# A minibinder against a DUF4867 family protein

The surface covered by this binder consisted mainly of β-strands in a DUF4867 family protein from Pediococcus acidilactici. An exposed strand near the end of the target sequence offered backbone hydrogen bonds, with hydrophobic side chains nearby. The 65-residue starting design paired its third strand with this edge, flanked by its other strands and a helix.

Target sequence: MKSAGMLFGGMALSAGQCVGHCDAFSAIEFHQGSEVNITFSDVIMVLGKRRDLRNYEFHAVDDVQIFYIPQGTVFEMFSDTLHYSPIEVTLAGFKAVVVVLNGTNESLPSSFKTHNPMLVKKNKFQLAHATRTDKVKAGILPGVKGPLVQVRPIQD

Starting design: MELIRTLKFPGNRFIYLFRAEDPDGRVWVYVVPLKRDDDDEDDDEIERRARRRAERVERRMRRRR

Here is the predicted structure of the unmutated complex.
């Protein structure tokens, strides 16, 4: 926590637990300002670059890098890094703490107008893979193109 | 099946990531954690064990379809 405050230059922060299950890179997002993660389980992270995002489309298979990140790791993703949920390595799921600028992920006022169709919440810019019909029905653009990248941890 | 990453950890532990495309056009990444079986097993032998494990799981997934 104190290390994250130094990275953000004294700005107000939000920190939260991120616990759950994920086995696919089915969406991408970025934030203005860094996101710091502290892992409490091993995770897979699939990461891209905003420079490869063109006309609200991103071709994940061609342009991502895939990382295995052990538990107990502190890492920083810059604003130009495309990411999504940590991906579980065990059936127990993933556990991490996520630190972002305060206000990130809060609902936008209904009166807020933008020309960026990726903006889905305060400081959250997201695209989905078309297989995420829940996200597409919610108005998130199906801009993650190509084959769905799925991750299979092998047990025992 | 393509090896895309090998991670080496203390304690003779390895994690292998293999990539495979299935006939439905999905890309699967198999995450295979292994420990060296004995001191004489070299890196190629460990990788082959990891690949065989991933291939076995891939075959089971294809049968369920």
């Amino acid at each position: 926590m104190k290390s994250a405050g130094m990275l953000f230059g004294g700005m107000a922060l939000s920190a939260g637990q991120c616990v759950g299950h994920c086995d696919a890179f089915s969406a991408i997002e970025f934030h203005q300002g860094s996101e710091v993660n502290i892992t409490f389980s091993d995770v897979i992270m699939v990461l891209g670059k905003r420079r490869d995002l063109r006309n609200y489309e991103f071709h994940a298979v061609d342009d991502v890098q895939i990382f295995y990140i052990p538990q107990g790791t502190v890492f920083e993703m810059f604003s130009d890094t495309l990411h999504y949920s940590p991906i579980e390595v065990t059936l127990a799921g993933f556990k991490a703490v996520v630190v972002v600028l305060n206000g990130t992920n809060e609902s936008l006022p209904s009166s807020f107008k933008t020309h960026n169709p990726m903006l889905v919440k305060k400081n959250k810019f997201q695209l989905a893979h078309a297989t995420r019909t829940d996200k597409v029905k919610a108005g998130i653009l199906p801009g993650v193109k190509g084959p769905l990248v799925q991750v299979r941890p092998i047990q025992d | 099946m393509e090896l895309i990453r090998t991670l080496k950890f203390p304690g003779n532990r390895f994690i292998y990531l293999f990539r495979a495309e299935d006939p439905d056009g999905r890309v699967w990444v198999y995450v295979v954690p292994l420990k060296r079986d004995d001191d004489d097993e070299d890196d190629d032998e460990i990788e082959r064990r990891a690949r065989r494990r991933a291939e076995r799981v891939e075959r089971r997934m294809r049968r369920r379809r």

All structures and binding outcomes described here were computed, and none was measured. Each step was made on the current lead, the best design up to that point, and compared with it.

## Step 1: R5K, V27I and A54M

Together, R5K, V27I and A54M were predicted to weaken binding. In the starting design, Arg5 hydrogen-bonded to the backbone of target Ile66, Val27 rested against target Val61 and Pro147, and Ala54 grazed target Ile154. The variant could not be placed reliably on the target, and no single replacement could be blamed. All three were dropped.

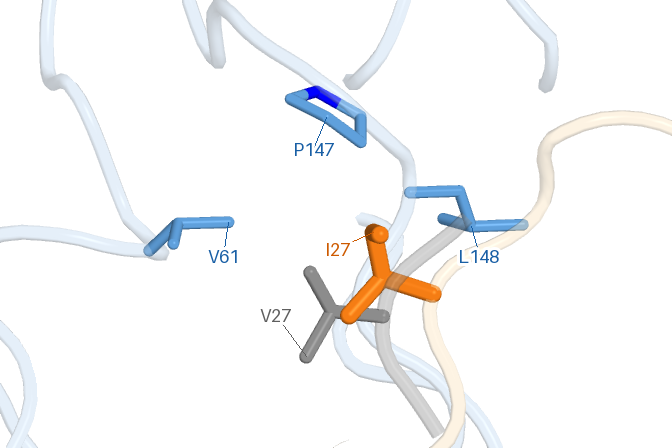
V27I beside target Val61, Pro147 and Leu148, with the old side chain gray, the new one orange and target residues blue. These views use one predicted model apiece and draw its polar contacts as dashes; a bond that most other predictions lack is treated as absent in the text.

## Step 2: I15L

Predicted affinity was lower with I15L. Ile15, on the binder's second strand, had packed against target Tyr68, whereas the leucine variant had no dependable binding geometry. The two residues are isomers, so the loss may have reflected shape or the preference of β-branched residues for strands. Isoleucine stayed.

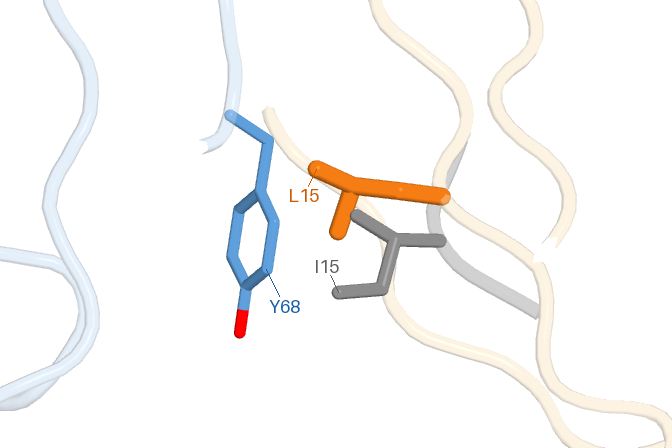
I15L next to target Tyr68.

## Step 3: V57T

The helix replacement V57T was computed to be unfavorable and was discarded. Val57 had lain against target Ile154. Threonine exchanges a methyl group for a hydroxyl, plausibly a poor match for that hydrocarbon neighbor, although the new arrangement was too uncertain to confirm this.

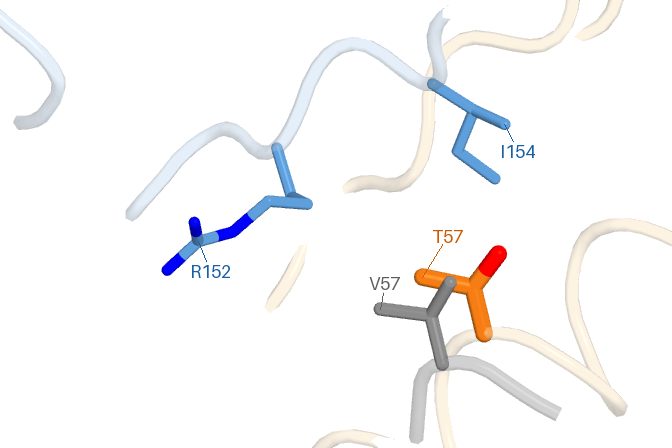
V57T with target Arg152 and Ile154.

## Step 4: A54R

With A54R, the modelled interface deteriorated. Ala54, in the binder's helix, had only brushed target Ile154, and the arginine variant yielded no trustworthy complex. Methionine here had also been part of an unfavorable set, so room for a long side chain may have been limited. Alanine was retained.

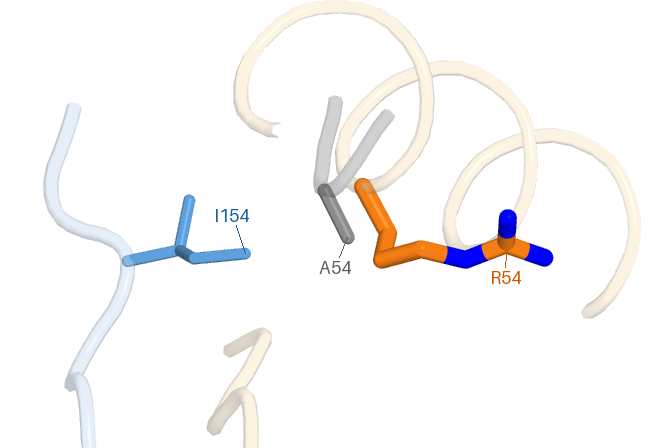
A54R near target Ile154.

## Step 5: V32F

V32F was predicted to be deleterious. Val32 sat on the binder's pairing strand, against target Ile154. Phenylalanine is also hydrophobic, but its ring may have been too bulky for this spot. Its contacts could not be established, and the starting design remained the current lead.

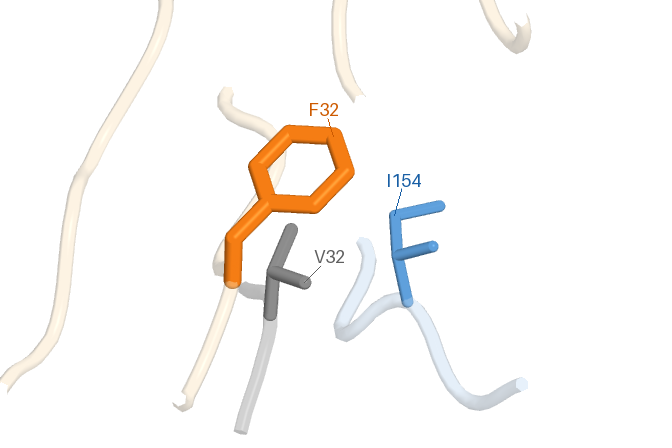
V32F alongside target Ile154.

## Step 6: L34I

Predicted affinity was much higher with L34I. Leu34, on the binder's third strand, had made no consistent target contact, and Ile34 only skimmed target Asp156. Elsewhere, binder Arg5 gained packing against target Phe67. These modest changes did not explain so large a gain, though β-branching may have steadied the strand. This variant became the current lead.

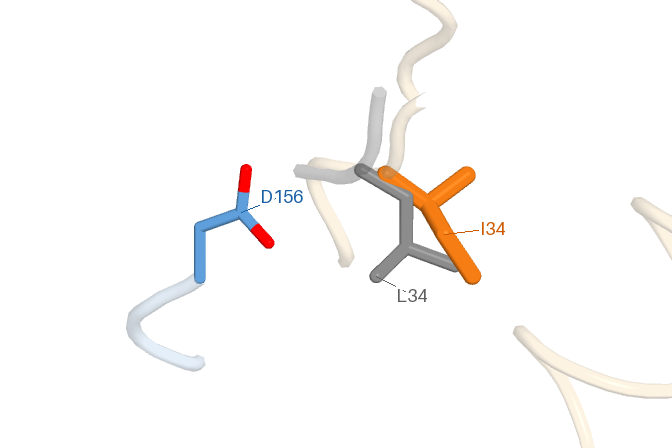
L34I near target Asp156.

## Step 7: R26Y

R26Y was predicted to weaken binding greatly and was set aside. Arg26, early in the binder's third strand, had hydrogen-bonded to target Gln150. A rigid tyrosine probably could not reproduce the reach and hydrogen bonding of arginine, but the variant's position on the target was unresolved.

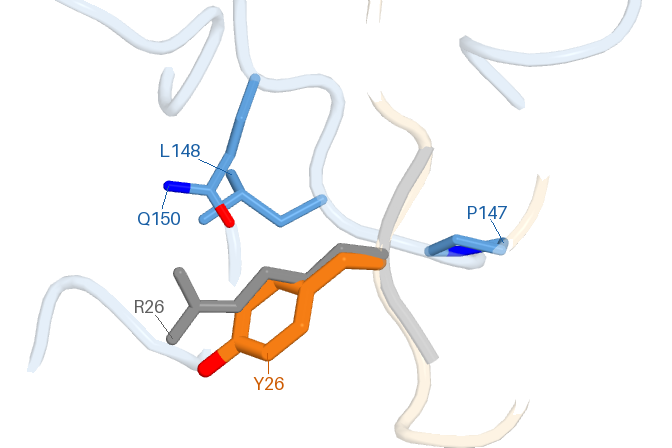
R26Y with target Pro147, Leu148 and Gln150.

## Step 8: V31L

The modelled interface deteriorated sharply with V31L. Binder Val31 had nestled among target Ile44, Tyr68 and Pro153 while its backbone paired with target Arg152 and Ile154. No credible complex emerged with leucine, whose longer side chain may have crowded this site and disturbed the pairing. Valine was kept.

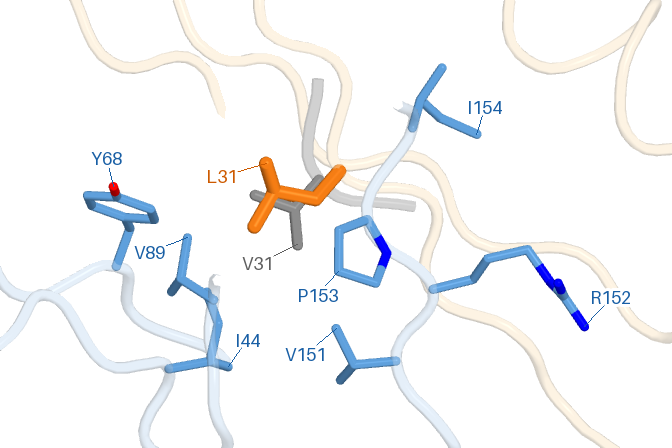
V31L among target Ile44, Tyr68, Val89 and Val151 through Ile154.

## Step 9: Y30F

Removing a hydroxyl through Y30F was computed to be unfavorable. On the binder's pairing strand, Phe30 packed against target Arg152 and Ile154 just as Tyr30 had. The contacts therefore offered no explanation for the loss, and tyrosine remained.

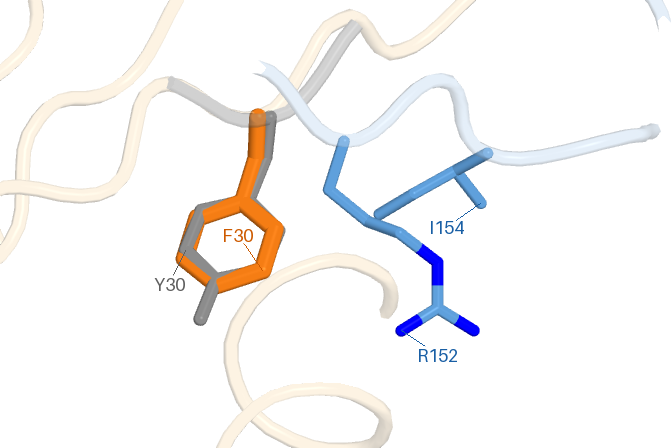
Y30F against target Arg152 and Ile154.

## Step 10: V29D

V29D was predicted to be strongly deleterious and was rejected. Binder Val29 had packed against target Ile66 and Val151, with its backbone bonded to target Gln150 and Arg152. The variant had no reliable placement. Aspartate favors strands poorly, and burying its charge among hydrophobic groups would probably have been costly.

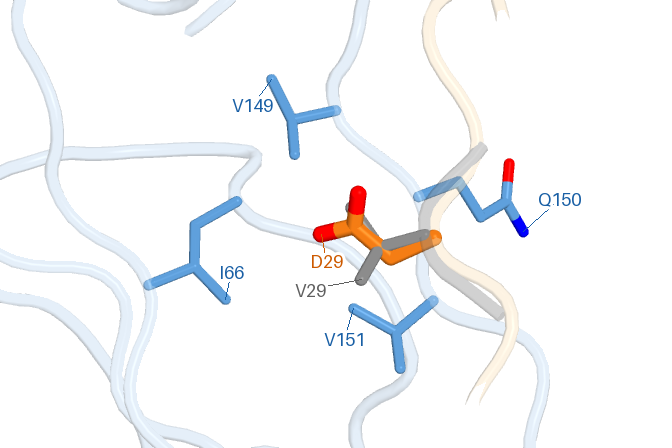
V29D, with the variant superimposed on the earlier design's pose, beside target Ile66, Val149, Gln150 and Val151.

## Step 11: P33H, R53H and V57W

Combining P33H, R53H and V57W gave much lower predicted affinity. In the current lead, Pro33 lightly touched target Ile154 and Asp156. From the helix, Arg53 formed a salt bridge with target Asp156 and a hydrogen bond to the backbone of target Gln155, while Val57 met target Arg152 and Ile154. The new rings may have crowded this region, but the complex was uncertain and their effects inseparable. None was kept.

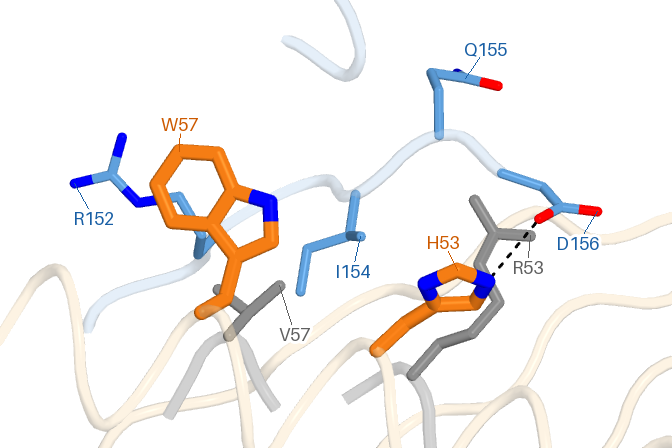
V57W and R53H with target Arg152, Ile154, Gln155 and Asp156.

## Step 12: Y30G

Y30G was computed to be highly unfavorable. Glycine removed the binder ring that had covered target Arg152 and Ile154, and no convincing bound arrangement remained. Lost packing and a more flexible strand could both have contributed, consistent with the milder penalty for phenylalanine. The current lead was unchanged.

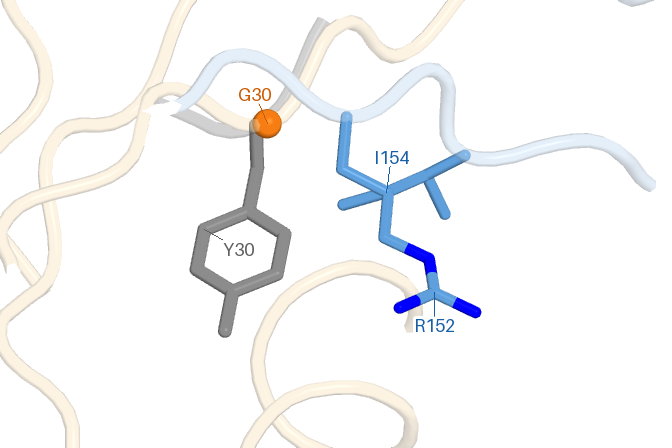
Y30G facing target Arg152 and Ile154.

## Step 13: P33W

On its own, P33W was predicted to weaken binding. Where binder Pro33 had made only glancing contact with target Ile154 and Asp156, tryptophan reached target Tyr68 and Val89. Binder Val32 gained packing on target Ile154, but binder Phe9 lost its contact with target Pro70. Accommodating the large ring may have cost more than it returned, and it was not adopted.

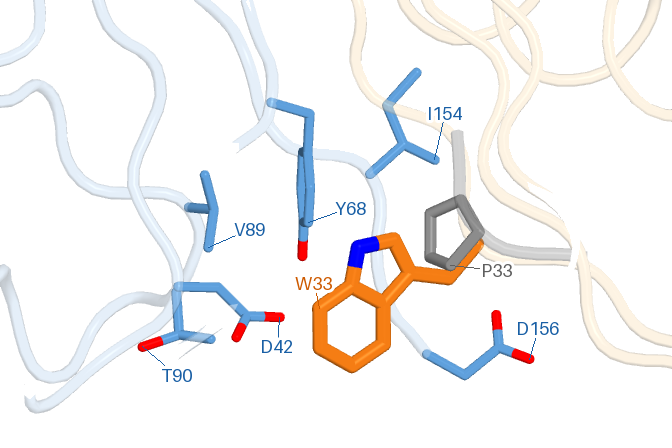
P33W with target Asp42, Tyr68, Val89, Thr90, Ile154 and Asp156.

## Step 14: L7H

The modelled interface improved greatly with L7H. Leu7, on the binder's first strand, had packed against target Tyr68. Histidine kept that contact, added target Phe67 and hydrogen-bonded to the backbone of Tyr68. Binder Arg19 also gained a hydrogen bond to the backbone of target Val61. A ring capable of both packing and polar bonding seemed to suit this aromatic patch, and the variant became the current lead.

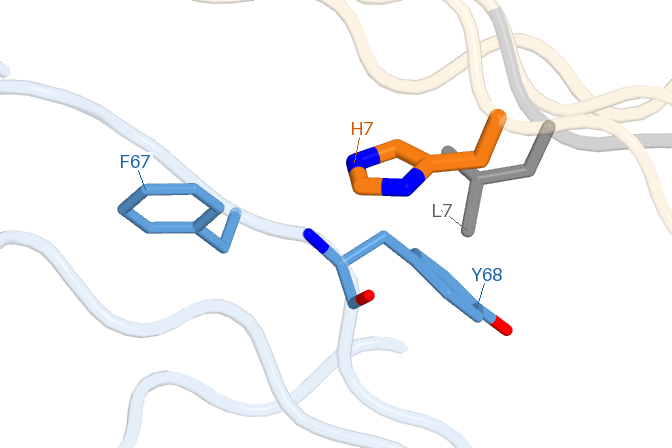
L7H beside target Phe67 and Tyr68.

## Step 15: F9M, R26V and V57R

The set F9M, R26V and V57R was predicted to be deleterious. Binder Phe9 had packed on target Tyr68 and Pro70, whereas methionine merely grazed Tyr68. Binder Val26 lacked arginine's hydrogen bond to target Gln150. At binder position 57, arginine exchanged valine's packing for hydrogen bonds to the backbone of target Arg152 and Pro153.

Binder Gly25 gained backbone pairing and Val31 gained packing, but Trp28, Val29 and Tyr30 each lost some contact with the target. The losses apparently outweighed the gains, and the whole set was dropped.

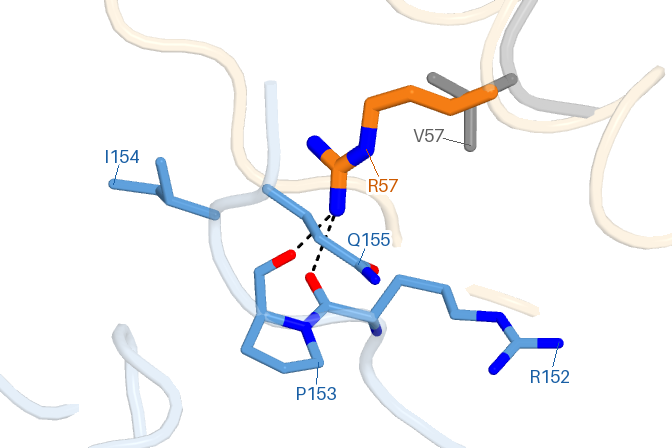
V57R with target Arg152, Pro153, Ile154 and Gln155.

## Step 16: F9K, P33N and R53M

Together, F9K, P33N and R53M were predicted to strengthen binding. Binder Lys9 traded phenylalanine's packing for a salt bridge with target Asp42. Binder Pro33 had rested on target Ile154; asparagine packed on target Gln155 and made backbone hydrogen bonds with Ile154 and Asp156. Unlike proline, it has a backbone NH, which probably helped extend the pairing. Binder Met53 gave up arginine's salt bridge to target Asp156 and packed against that residue and Ile154.

Binder Arg13 now formed a salt bridge with target Asp156, while binder His7 and Leu17 gained packing on target Pro70 and Tyr68, respectively. The hydrogen bonds gained in step 14 disappeared, as did the contact of binder Val29 with target Val151. No replacement could be credited alone, and all three passed into the current lead.

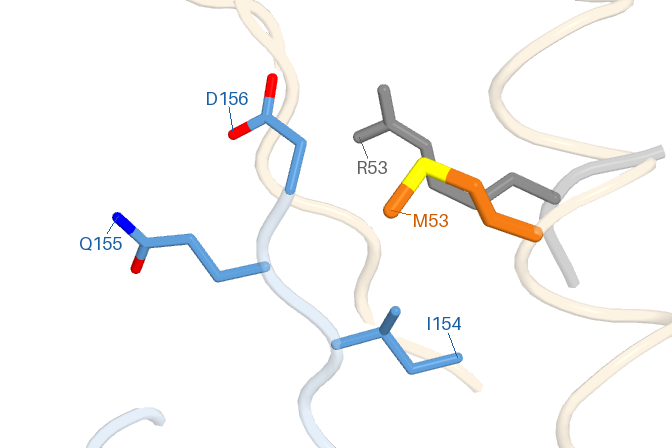
R53M with target Ile154, Gln155 and Asp156.

## Step 17: L17K

Predicted affinity was much lower with L17K. Leu17, on the binder's second strand, had packed against target Ile44 and Tyr68. Lysine instead hydrogen-bonded to the backbone of target Ile66. Binder Asn33 gained a hydrogen bond to target Tyr68, but binder Ile4 and Arg5 lost their contacts with target Ile66 and Phe67. A charge apparently suited this hydrophobic patch poorly, and leucine was retained.

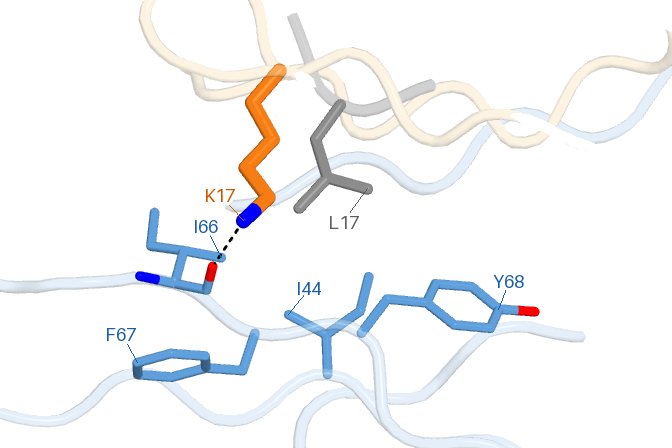
L17K among target Ile44, Ile66, Phe67 and Tyr68.

## The final design and what the target favors

The best design came from step 16 and carried L7H, F9K, P33N, L34I and R53M. Its interface was modelled with confidence, and its predicted binding was far better than that of the starting design.

Final design: MELIRTHKKPGNRFIYLFRAEDPDGRVWVYVVNIKRDDDDEDDDEIERRARRMAERVERRMRRRR

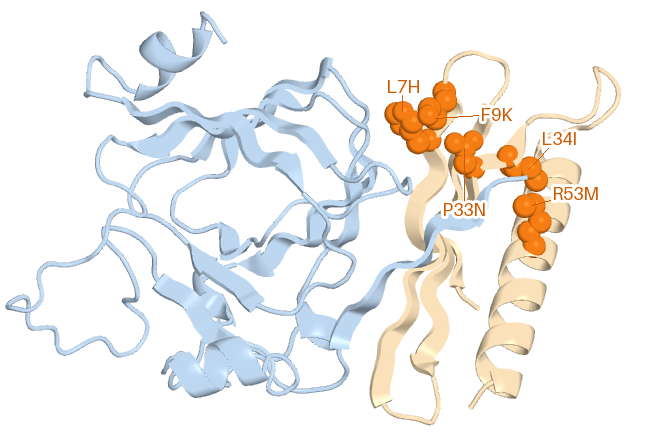
The final complex, with the target pale blue, the binder pale orange and side chains that differ from the start as orange spheres.

The predictions favored a binder strand paired with the target from Leu148 to Asp156, through binder Val27, Val29, Val31 and Asn33. Compact, β-branched hydrophobic residues suited positions 29 and 31, facing target Ile44, Ile66 and Tyr68. Binder Ile15 and Leu17 added hydrophobic cover, while Tyr30, Val32 and Val57 packed around target Ile154.

Around this core, the models preferred histidine at binder position 7, isoleucine at 34 and a hydrogen-bonding arginine at 26. Lys9, Asn33 and Met53 were supported only as a group, in a design where positive binder side chains met target Asp42 and Asp156.

The predictions argued against charges at binder positions 17 and 29, larger side chains at 31, 32 and 54, tryptophan at 33, and loss of the ring at 30. Even conservative replacements such as I15L and Y30F were computed to be unfavorable, so close chemical similarity was no guarantee of a fit to this surface.